Student: This site mixes exposed strands with helices, and acidic side chains with greasy ones. How can a small helical binder cover such a surface without stranding polar groups away from water?

The target is a type II toxin-antitoxin system HicB family antitoxin from Alicyclobacillus macrosporangiidus: MLEVPQIERYLFPCVFLAEPGGSYAVVFPDLENQGAYSCGSNLREAYKNAREVLEMVLRQMKKEGTPIPEPSKPEDITWHNEYEGYGGFVSLIEAWMENEDNERNRSVRVNCTIPRWMKEYADEEGLNYSQILQNGIRRQLHIEHVSG

The starting 76-residue minibinder is: MTKEEAYQRAYELLLEEVNKDPDVPKDDPKYLRRAWRAALARAIEELKDFDDDEVGNISNEAIIDYRQAVKAAKKQ

Tutor: Any polar group that gives up water needs a partner in return. Every structure and binding effect here is computed, not measured. The starting design, our current lead, has no reliably predicted placement on the target.

Student: So its residues have no dependable contacts. What comes of mutating the binder with p.Arg33Ala in helix 2, plus p.Arg67Tyr and p.Gln68Tyr in helix 3?

Tutor: That mutant scores below the start. Its placement is also uncertain, so no contact explains the loss.

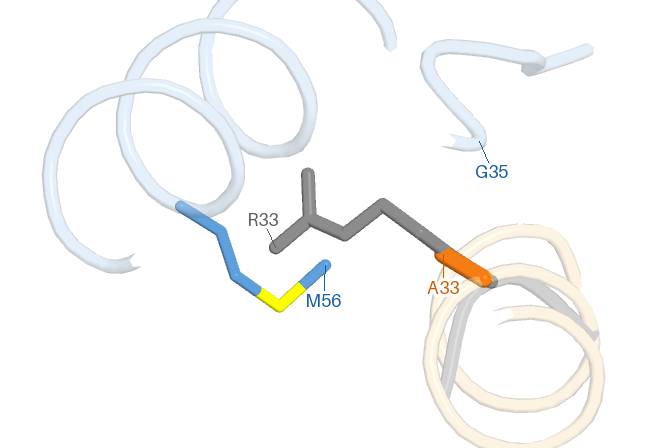
Binder p.Arg33Ala near target Gly35 and Met56, with the old binder laid onto the new pose, the old side chain gray, the new one orange and target residues blue. Here and below, any dashes link polar atoms that lie close in one sampled model; the description keeps to bonds found in a majority of the models.

Student: What about p.Arg37Gln in helix 2, with p.Asp52Arg and p.Asp53Glu in helix 3, again at positions without known partners?

Tutor: The combination is computed to be unfavorable. The model still cannot settle where the binder sits, and we keep the starting design.

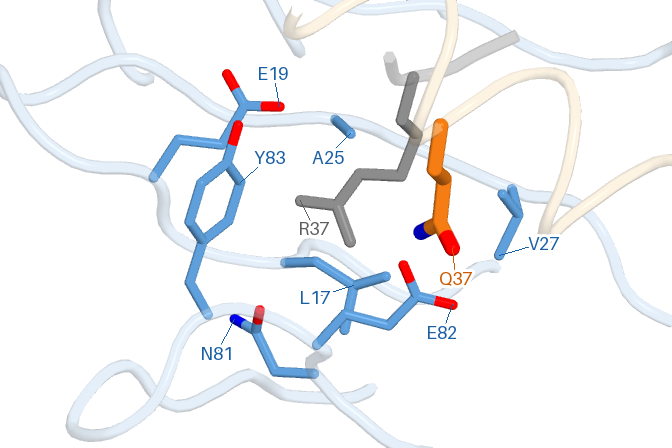
Binder p.Arg37Gln with target Leu17, Glu19, Ala25 and Val27.

Student: And p.Arg33Thr, p.Ala41Trp and p.Asp53Thr, from the same unplaced start?

Tutor: Predicted binding is reduced. With no trustworthy geometry before or after, I cannot single out a cause.

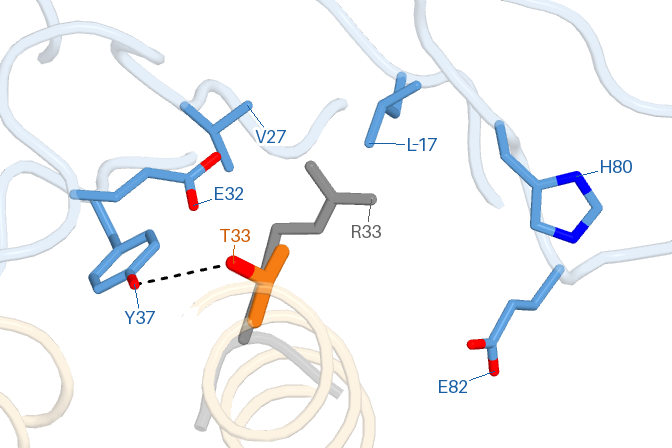
Binder p.Arg33Thr with target Val27, Glu32, Tyr37 and His80.

Student: Binder Arg37 has no established partner. How does p.Arg37Tyr fare alone?

Tutor: It scores above the start and becomes the current lead. The binder now has a defined position, with the new tyrosine resting against target Ala25 and hydrogen bonding to the backbone of Val26 and Ser38. A flat ring with a polar tip plausibly suits these strands, covering a small side chain while satisfying backbone groups.

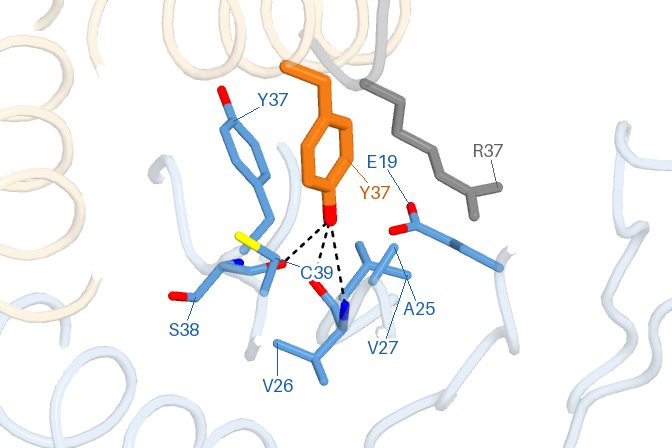
Binder p.Arg37Tyr with target Ala25, Val26 and Ser38.

Student: Binder Ile44, in helix 2, makes no consistent contact, while Ile63, in helix 3, lies against target Tyr37. What do p.Ile44Lys and p.Ile63Met do?

Tutor: They are predicted to stabilize the complex, and both carry forward. Lys44 only grazes target Cys39, and Met63 stays against target Tyr37. Binder Asp53 gains a hydrogen bond to the backbone of target Ser41, while binder Arg67 leaves target Asn33. Flexible methionine may fit the ring better, but neither mutation is isolated.

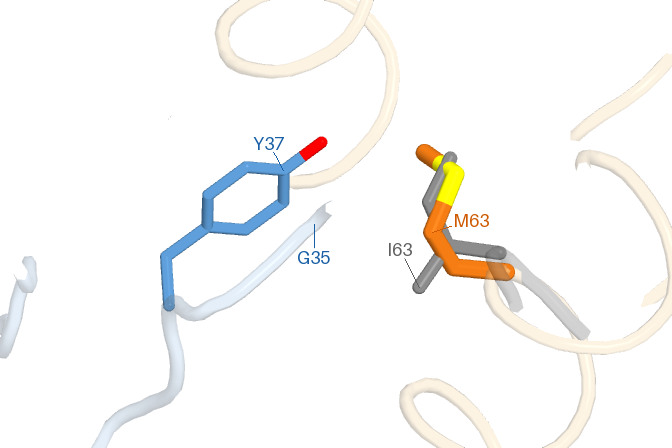
Binder p.Ile63Met with target Gly35 and Tyr37.

Student: Consider p.Lys30Leu, p.Asp53Thr and p.Gln68Ser. Lys30 brushes target Glu32, and Gln68 leans on target Gln60. Asp53 hydrogen bonds to target Ser41 and Asn49, while lying against the like-charged Glu45.

Tutor: This mutant is far inferior by the score, and the binder's placement becomes unreliable again. Losing the aspartate's hydrogen bonds could contribute, but three simultaneous mutations leave the cause open.

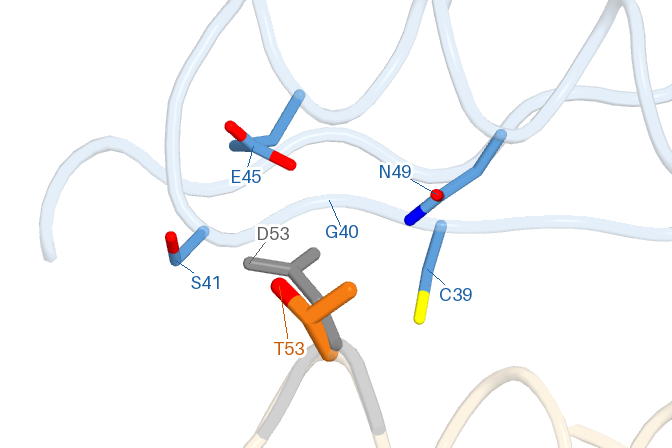
Binder p.Asp53Thr with target Ser41, Glu45 and Asn49.

Student: What of p.Tyr37Arg, p.Gly56Arg and p.Asn57Arg? The binder's tyrosine touches target Ala25 and Tyr37 and has its backbone hydrogen bonds. In helix 3, Gly56 just reaches target Cys39, and Asn57 skims target Asn49 and Glu52.

Tutor: Predicted binding is improved, and all three enter the current lead. The restored Arg37 forms a salt bridge with target Glu19 and contacts Cys39. Arg56 and Arg57 both pair with target Glu52, and Arg56 also lies along Asn49 and hydrogen bonds to it. Binder Asp53 trades its bonds to target Ser41 for a salt bridge with Lys48. Matching the target's acids probably outweighs having two arginines near that positive Lys48, though the credit belongs to the set.

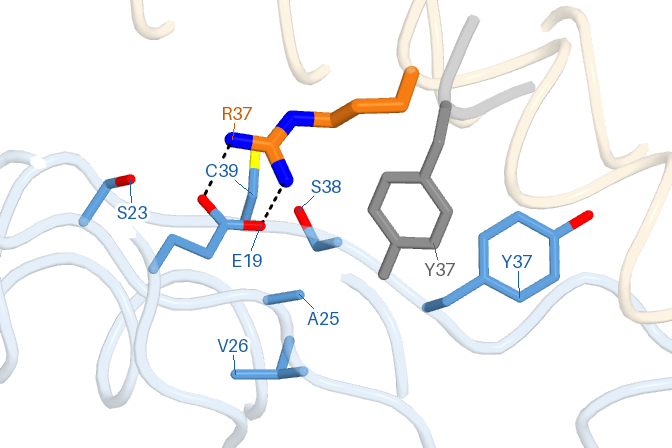
Binder p.Tyr37Arg with target Glu19, Ala25, Tyr37 and Cys39.

Student: Binder Arg56 now engages target Asn49 and Glu52, close to Lys48. What happens with p.Arg56Gln?

Tutor: Predicted binding is essentially unchanged, so the arginine stays. Glutamine keeps contact with target Asn49 and hydrogen bonds to Ser38 and the backbone of Cys39. Those bonds, with less repulsion from Lys48, may offset the lost salt bridge. A charge seems optional here.

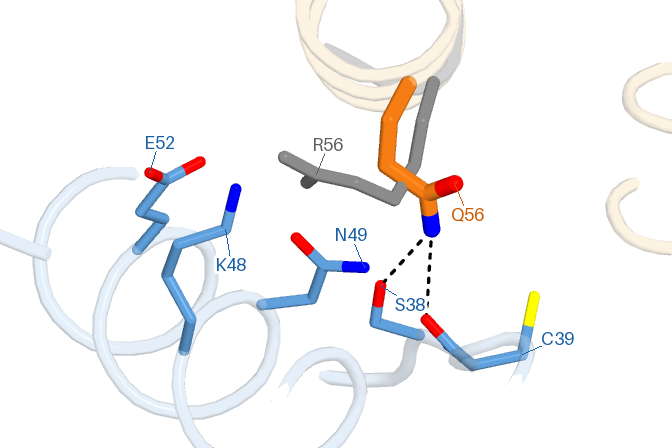
Binder p.Arg56Gln with target Ser38, Cys39, Asn49 and Glu52.

Student: In helix 3, binder Arg67 touches target Asn33 and Gln34 and hydrogen bonds to the Asn33 backbone. Lys71 only fringes target Gln34, Glu64 and Thr66. How do p.Arg67Ala and p.Lys71Arg compare?

Tutor: The pair is computed to be favorable and joins the current lead. Ala67 sits against target Gln34. Arg71 takes over the Asn33 backbone bond, contacts and hydrogen bonds to Gln34, and forms a salt bridge with Glu64. Binder Met63 gains target Gly35, although a few contacts go, including binder Arg33's salt bridge with target Glu32. The small alanine may let the helix settle closer while the arginine works from one turn along.

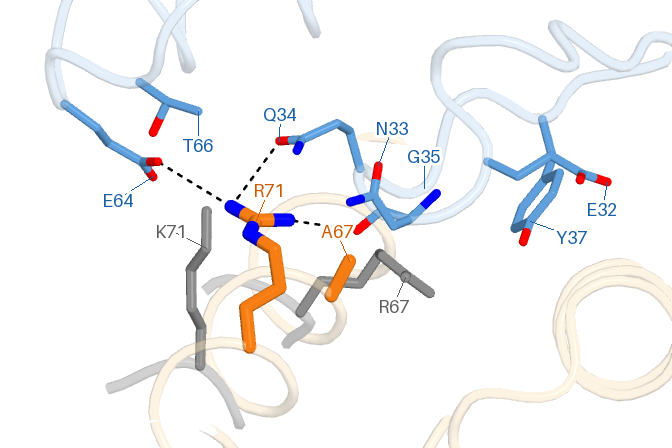
Binder p.Arg67Ala and p.Lys71Arg with target Asn33, Gln34 and Glu64.

Student: Take p.Leu40Ala with p.Arg56Tyr. Leu40, in helix 2, scarcely meets target Cys39, and Arg56 still holds target Asn49 and Glu52.

Tutor: That mutant scores far below the current lead. Ala40 has no lasting contact. Tyr56 touches target Cys39 and Asn49 and hydrogen bonds to Ser38, but the Glu52 salt bridge is gone. Since glutamine manages without that bridge, I suspect the rigid ring, though the leucine's removal may also matter.

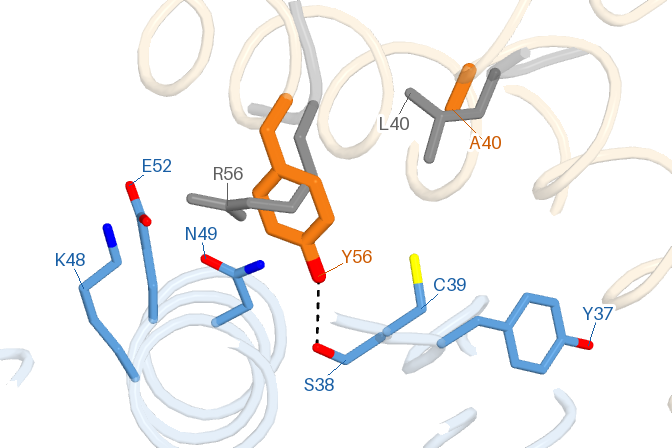
Binder p.Arg56Tyr and p.Leu40Ala with target Ser38, Cys39, Asn49 and Glu52.

Student: Binder Glu61 lightly touches target Met56, while Gln68 hydrogen bonds to target Gln60 and rests on Glu64. What about p.Glu61Leu and p.Gln68Lys?

Tutor: They score about level with the current lead and are not kept. Leu61 remains marginal, and Lys68 exchanges the Gln60 bond for a salt bridge with target Glu64. That may simply be an even trade between polar contacts.

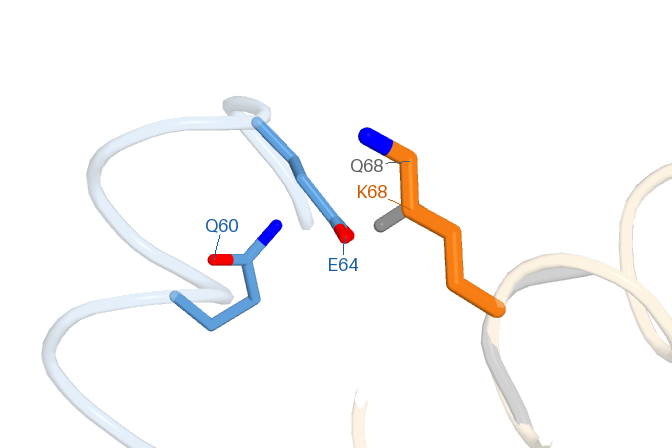
Binder p.Gln68Lys with target Gln60 and Glu64.

Student: Binder Val18, in helix 1, has no regular contact with the target. What does p.Val18Ile do?

Tutor: Predicted binding stays about the same, and valine remains. Isoleucine finds no partner either, so its extra carbon presumably adds nothing to the interface.

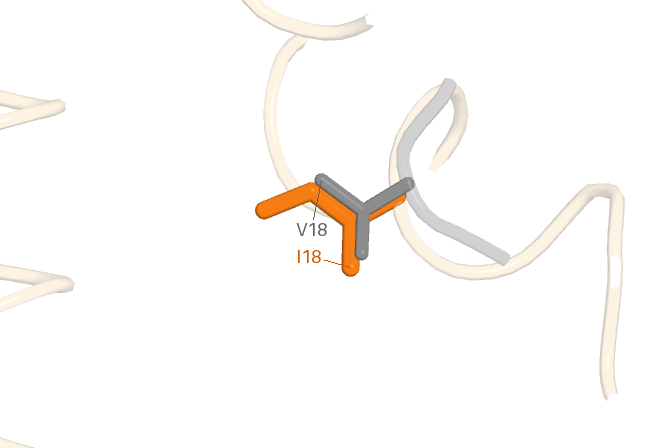
Binder p.Val18Ile, with no target residue close enough to draw.

Student: How about p.Lys30Ser, p.Arg34Asn and p.Arg71Asn? In helix 2, Lys30 now grazes target His80 and Arg34 pairs with target Glu82. Arg71 links target Asn33, Gln34 and Glu64.

Tutor: The mutant is neither superior nor inferior by the score, and the current lead stands. Ser30 brushes target Glu82, Asn34 hydrogen bonds to it, and Asn71 keeps just the bond to the target's Asn33 backbone. Two salt bridges vanish at little apparent cost, perhaps because water already competes for those charges.

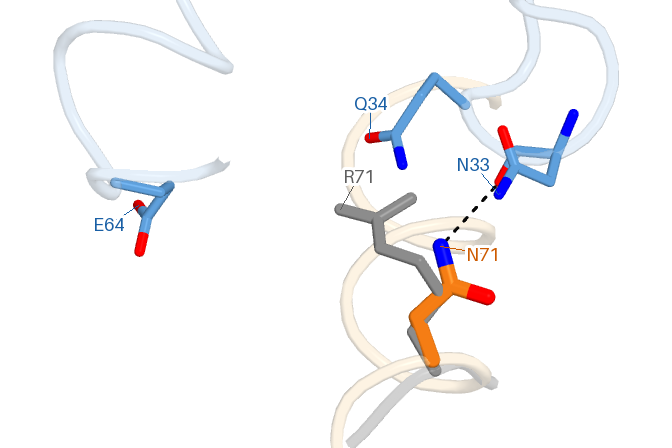
Binder p.Arg71Asn with target Asn33, Gln34 and Glu64.

Student: What does p.Arg56Trp do alone, replacing the arginine bonded to target Asn49 and Glu52?

Tutor: It is predicted to destabilize the complex greatly. Tryptophan presses against target Ser38, Asn49, Glu52 and Val53 without hydrogen bonding to them, and binder Asn60 loses touch with Val53. A bulky ring probably crowds this polar spot and screens its groups from water. Touching more residues need not mean fitting better.

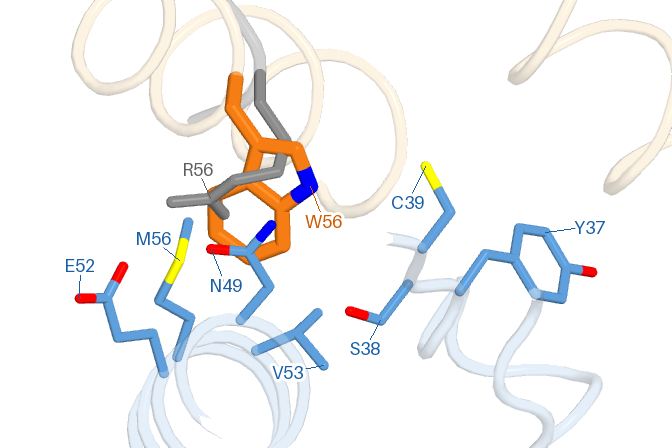
Binder p.Arg56Trp with target Ser38, Asn49, Glu52 and Val53.

Student: And p.Arg71Gln, where the arginine hydrogen bonds to target Asn33 and Gln34 and pairs with Glu64?

Tutor: It is computed to be roughly neutral, and we retain arginine. Glutamine merely rests against target Asn33, so Arg71's network appears dispensable. That hints that Ala67 matters in the earlier paired gain, without proving it.

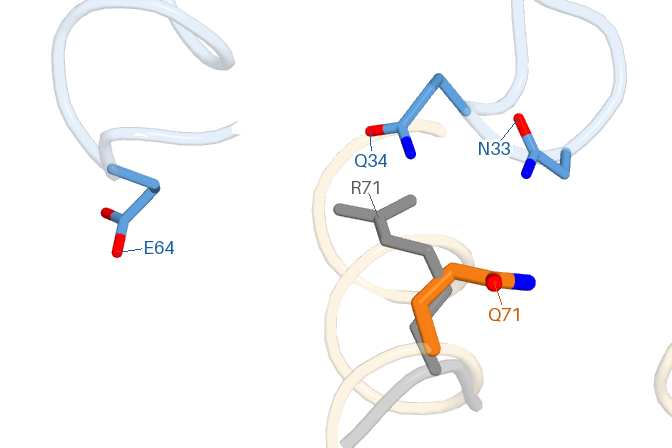
Binder p.Arg71Gln with target Asn33, Gln34 and Glu64.

Student: In helix 2, binder Leu32 touches target Tyr37, and Trp36 spans target Tyr37, Ser38 and Cys39. Arg56 has its usual partners. What follows from p.Leu32Val, p.Trp36Val and p.Arg56Tyr?

Tutor: Predicted binding is sharply reduced. Val32 falls short of the target, Val36 reaches only Tyr37, and Tyr56 keeps only Asn49. Binder Asn60 loses its hydrogen bond to the target's Tyr37 backbone, and new contacts from binder Arg33 and Arg37 do not compensate. Thinner coverage of the strand may hurt, but every mutant with a ring at binder position 56 fares badly, so the valines cannot be judged separately.

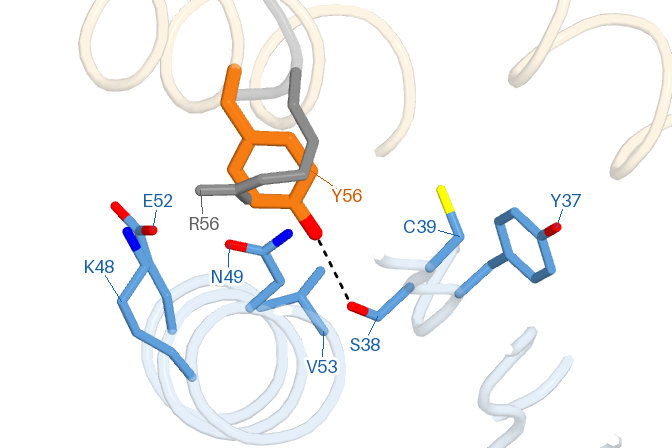
Binder p.Arg56Tyr with target Tyr37, Ser38, Asn49 and Glu52.

Student: What about p.Arg57Asn and p.Ala67Arg, both returns to starting residues? Arg57 pairs with target Glu52 near Lys48, and Ala67 sits against target Gln34.

Tutor: Together they are computed to be strongly unfavorable. Asn57 touches target Met56 but gives up the salt bridge. Arg67 regains target Asn33, while binder Met63 loses target Gly35. The lost charge pair, a long side chain propping the helix away, or both could be responsible.

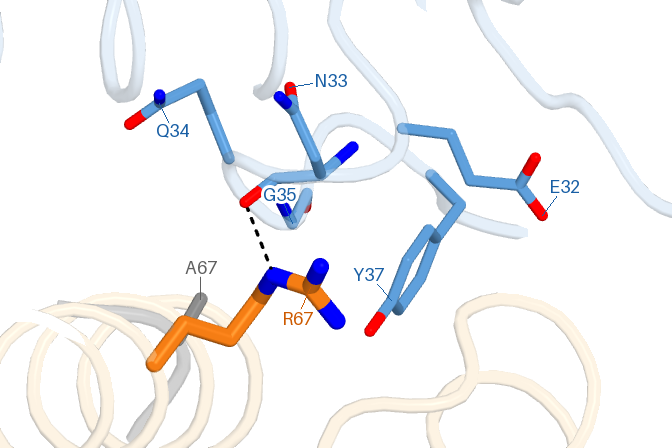
Binder p.Ala67Arg with target Asn33, Gln34 and Gly35.

Student: Binder Gln68 hydrogen bonds to target Gln60 and contacts Glu64. How does p.Gln68Ala compare?

Tutor: Predicted binding is practically unchanged, and the current lead holds. Alanine hardly reaches either residue, which suggests that the glutamine's contacts contribute little.

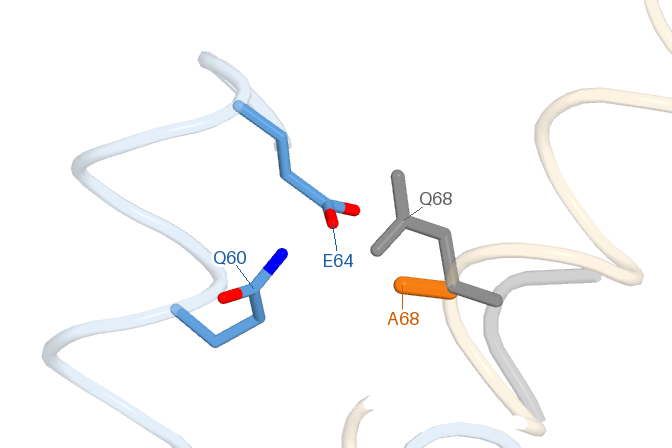
Binder p.Gln68Ala with target Gln60 and Glu64.

Student: And p.Gln68Ser, replacing that same glutamine beside target Gln60 and Glu64?

Tutor: It scores about even and is not adopted. Serine hydrogen bonds to target Glu64 instead. The position looks permissive, which points toward the other mutations in the earlier collapse involving serine, although that background differs.

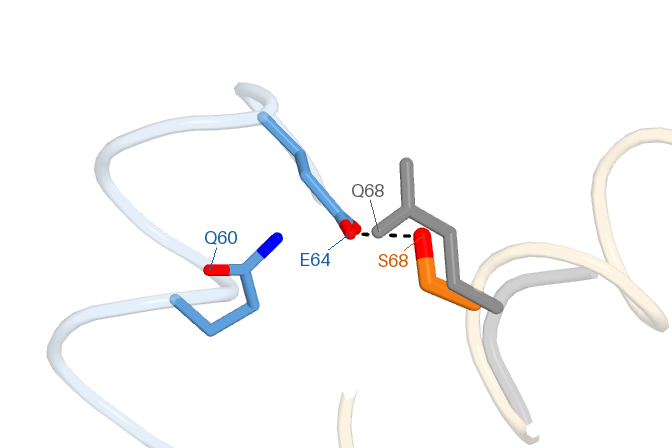
Binder p.Gln68Ser with target Gln60 and Glu64.

Student: Which design is best overall?

Tutor: The current lead, which scores far above the start and has a confidently predicted interface. It carries p.Ile44Lys, p.Gly56Arg, p.Asn57Arg, p.Ile63Met, p.Arg67Ala and p.Lys71Arg, with position 37 back at arginine.

Its sequence is: MTKEEAYQRAYELLLEEVNKDPDVPKDDPKYLRRAWRAALARAKEELKDFDDDEVRRISNEAMIDYAQAVRAAKKQ

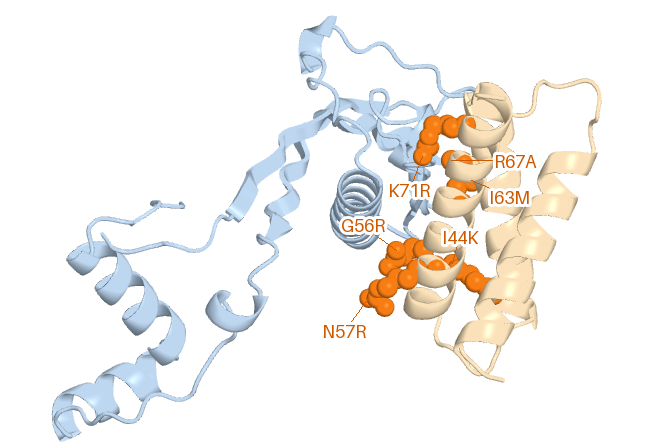
The whole final complex, with the target pale blue, the binder pale orange and side chains that differ from the start as orange spheres.

Student: What does this target want from a binder?

Tutor: The predictions favor nonpolar cover in the middle, with polar partners around it. Binder Leu32, Trp36, Met63 and the stem of Arg33 gather around target Tyr37, while Asn60 hydrogen bonds to its backbone. Binder Ile64 meets target Met56, Val57 and Gln60. These roles rest mainly on the modeled contacts, since none is tested alone.

Around that center, the favored design sets binder Arg37 against target Glu19, Arg57 against Glu52 and Asp53 against Lys48, with a small alanine at 67 beside target Gln34. The clearest preference is at binder position 56, for a flexible hydrogen-bonding side chain such as arginine or glutamine. Binder positions 68 and 71 tolerate several residues, and 34 appears to manage without its charge.

The predictions argue against aromatic rings at 56, and against removing Arg57 while putting a long side chain back at 67. They also give reason for caution about shrinking Leu32 and Trp36.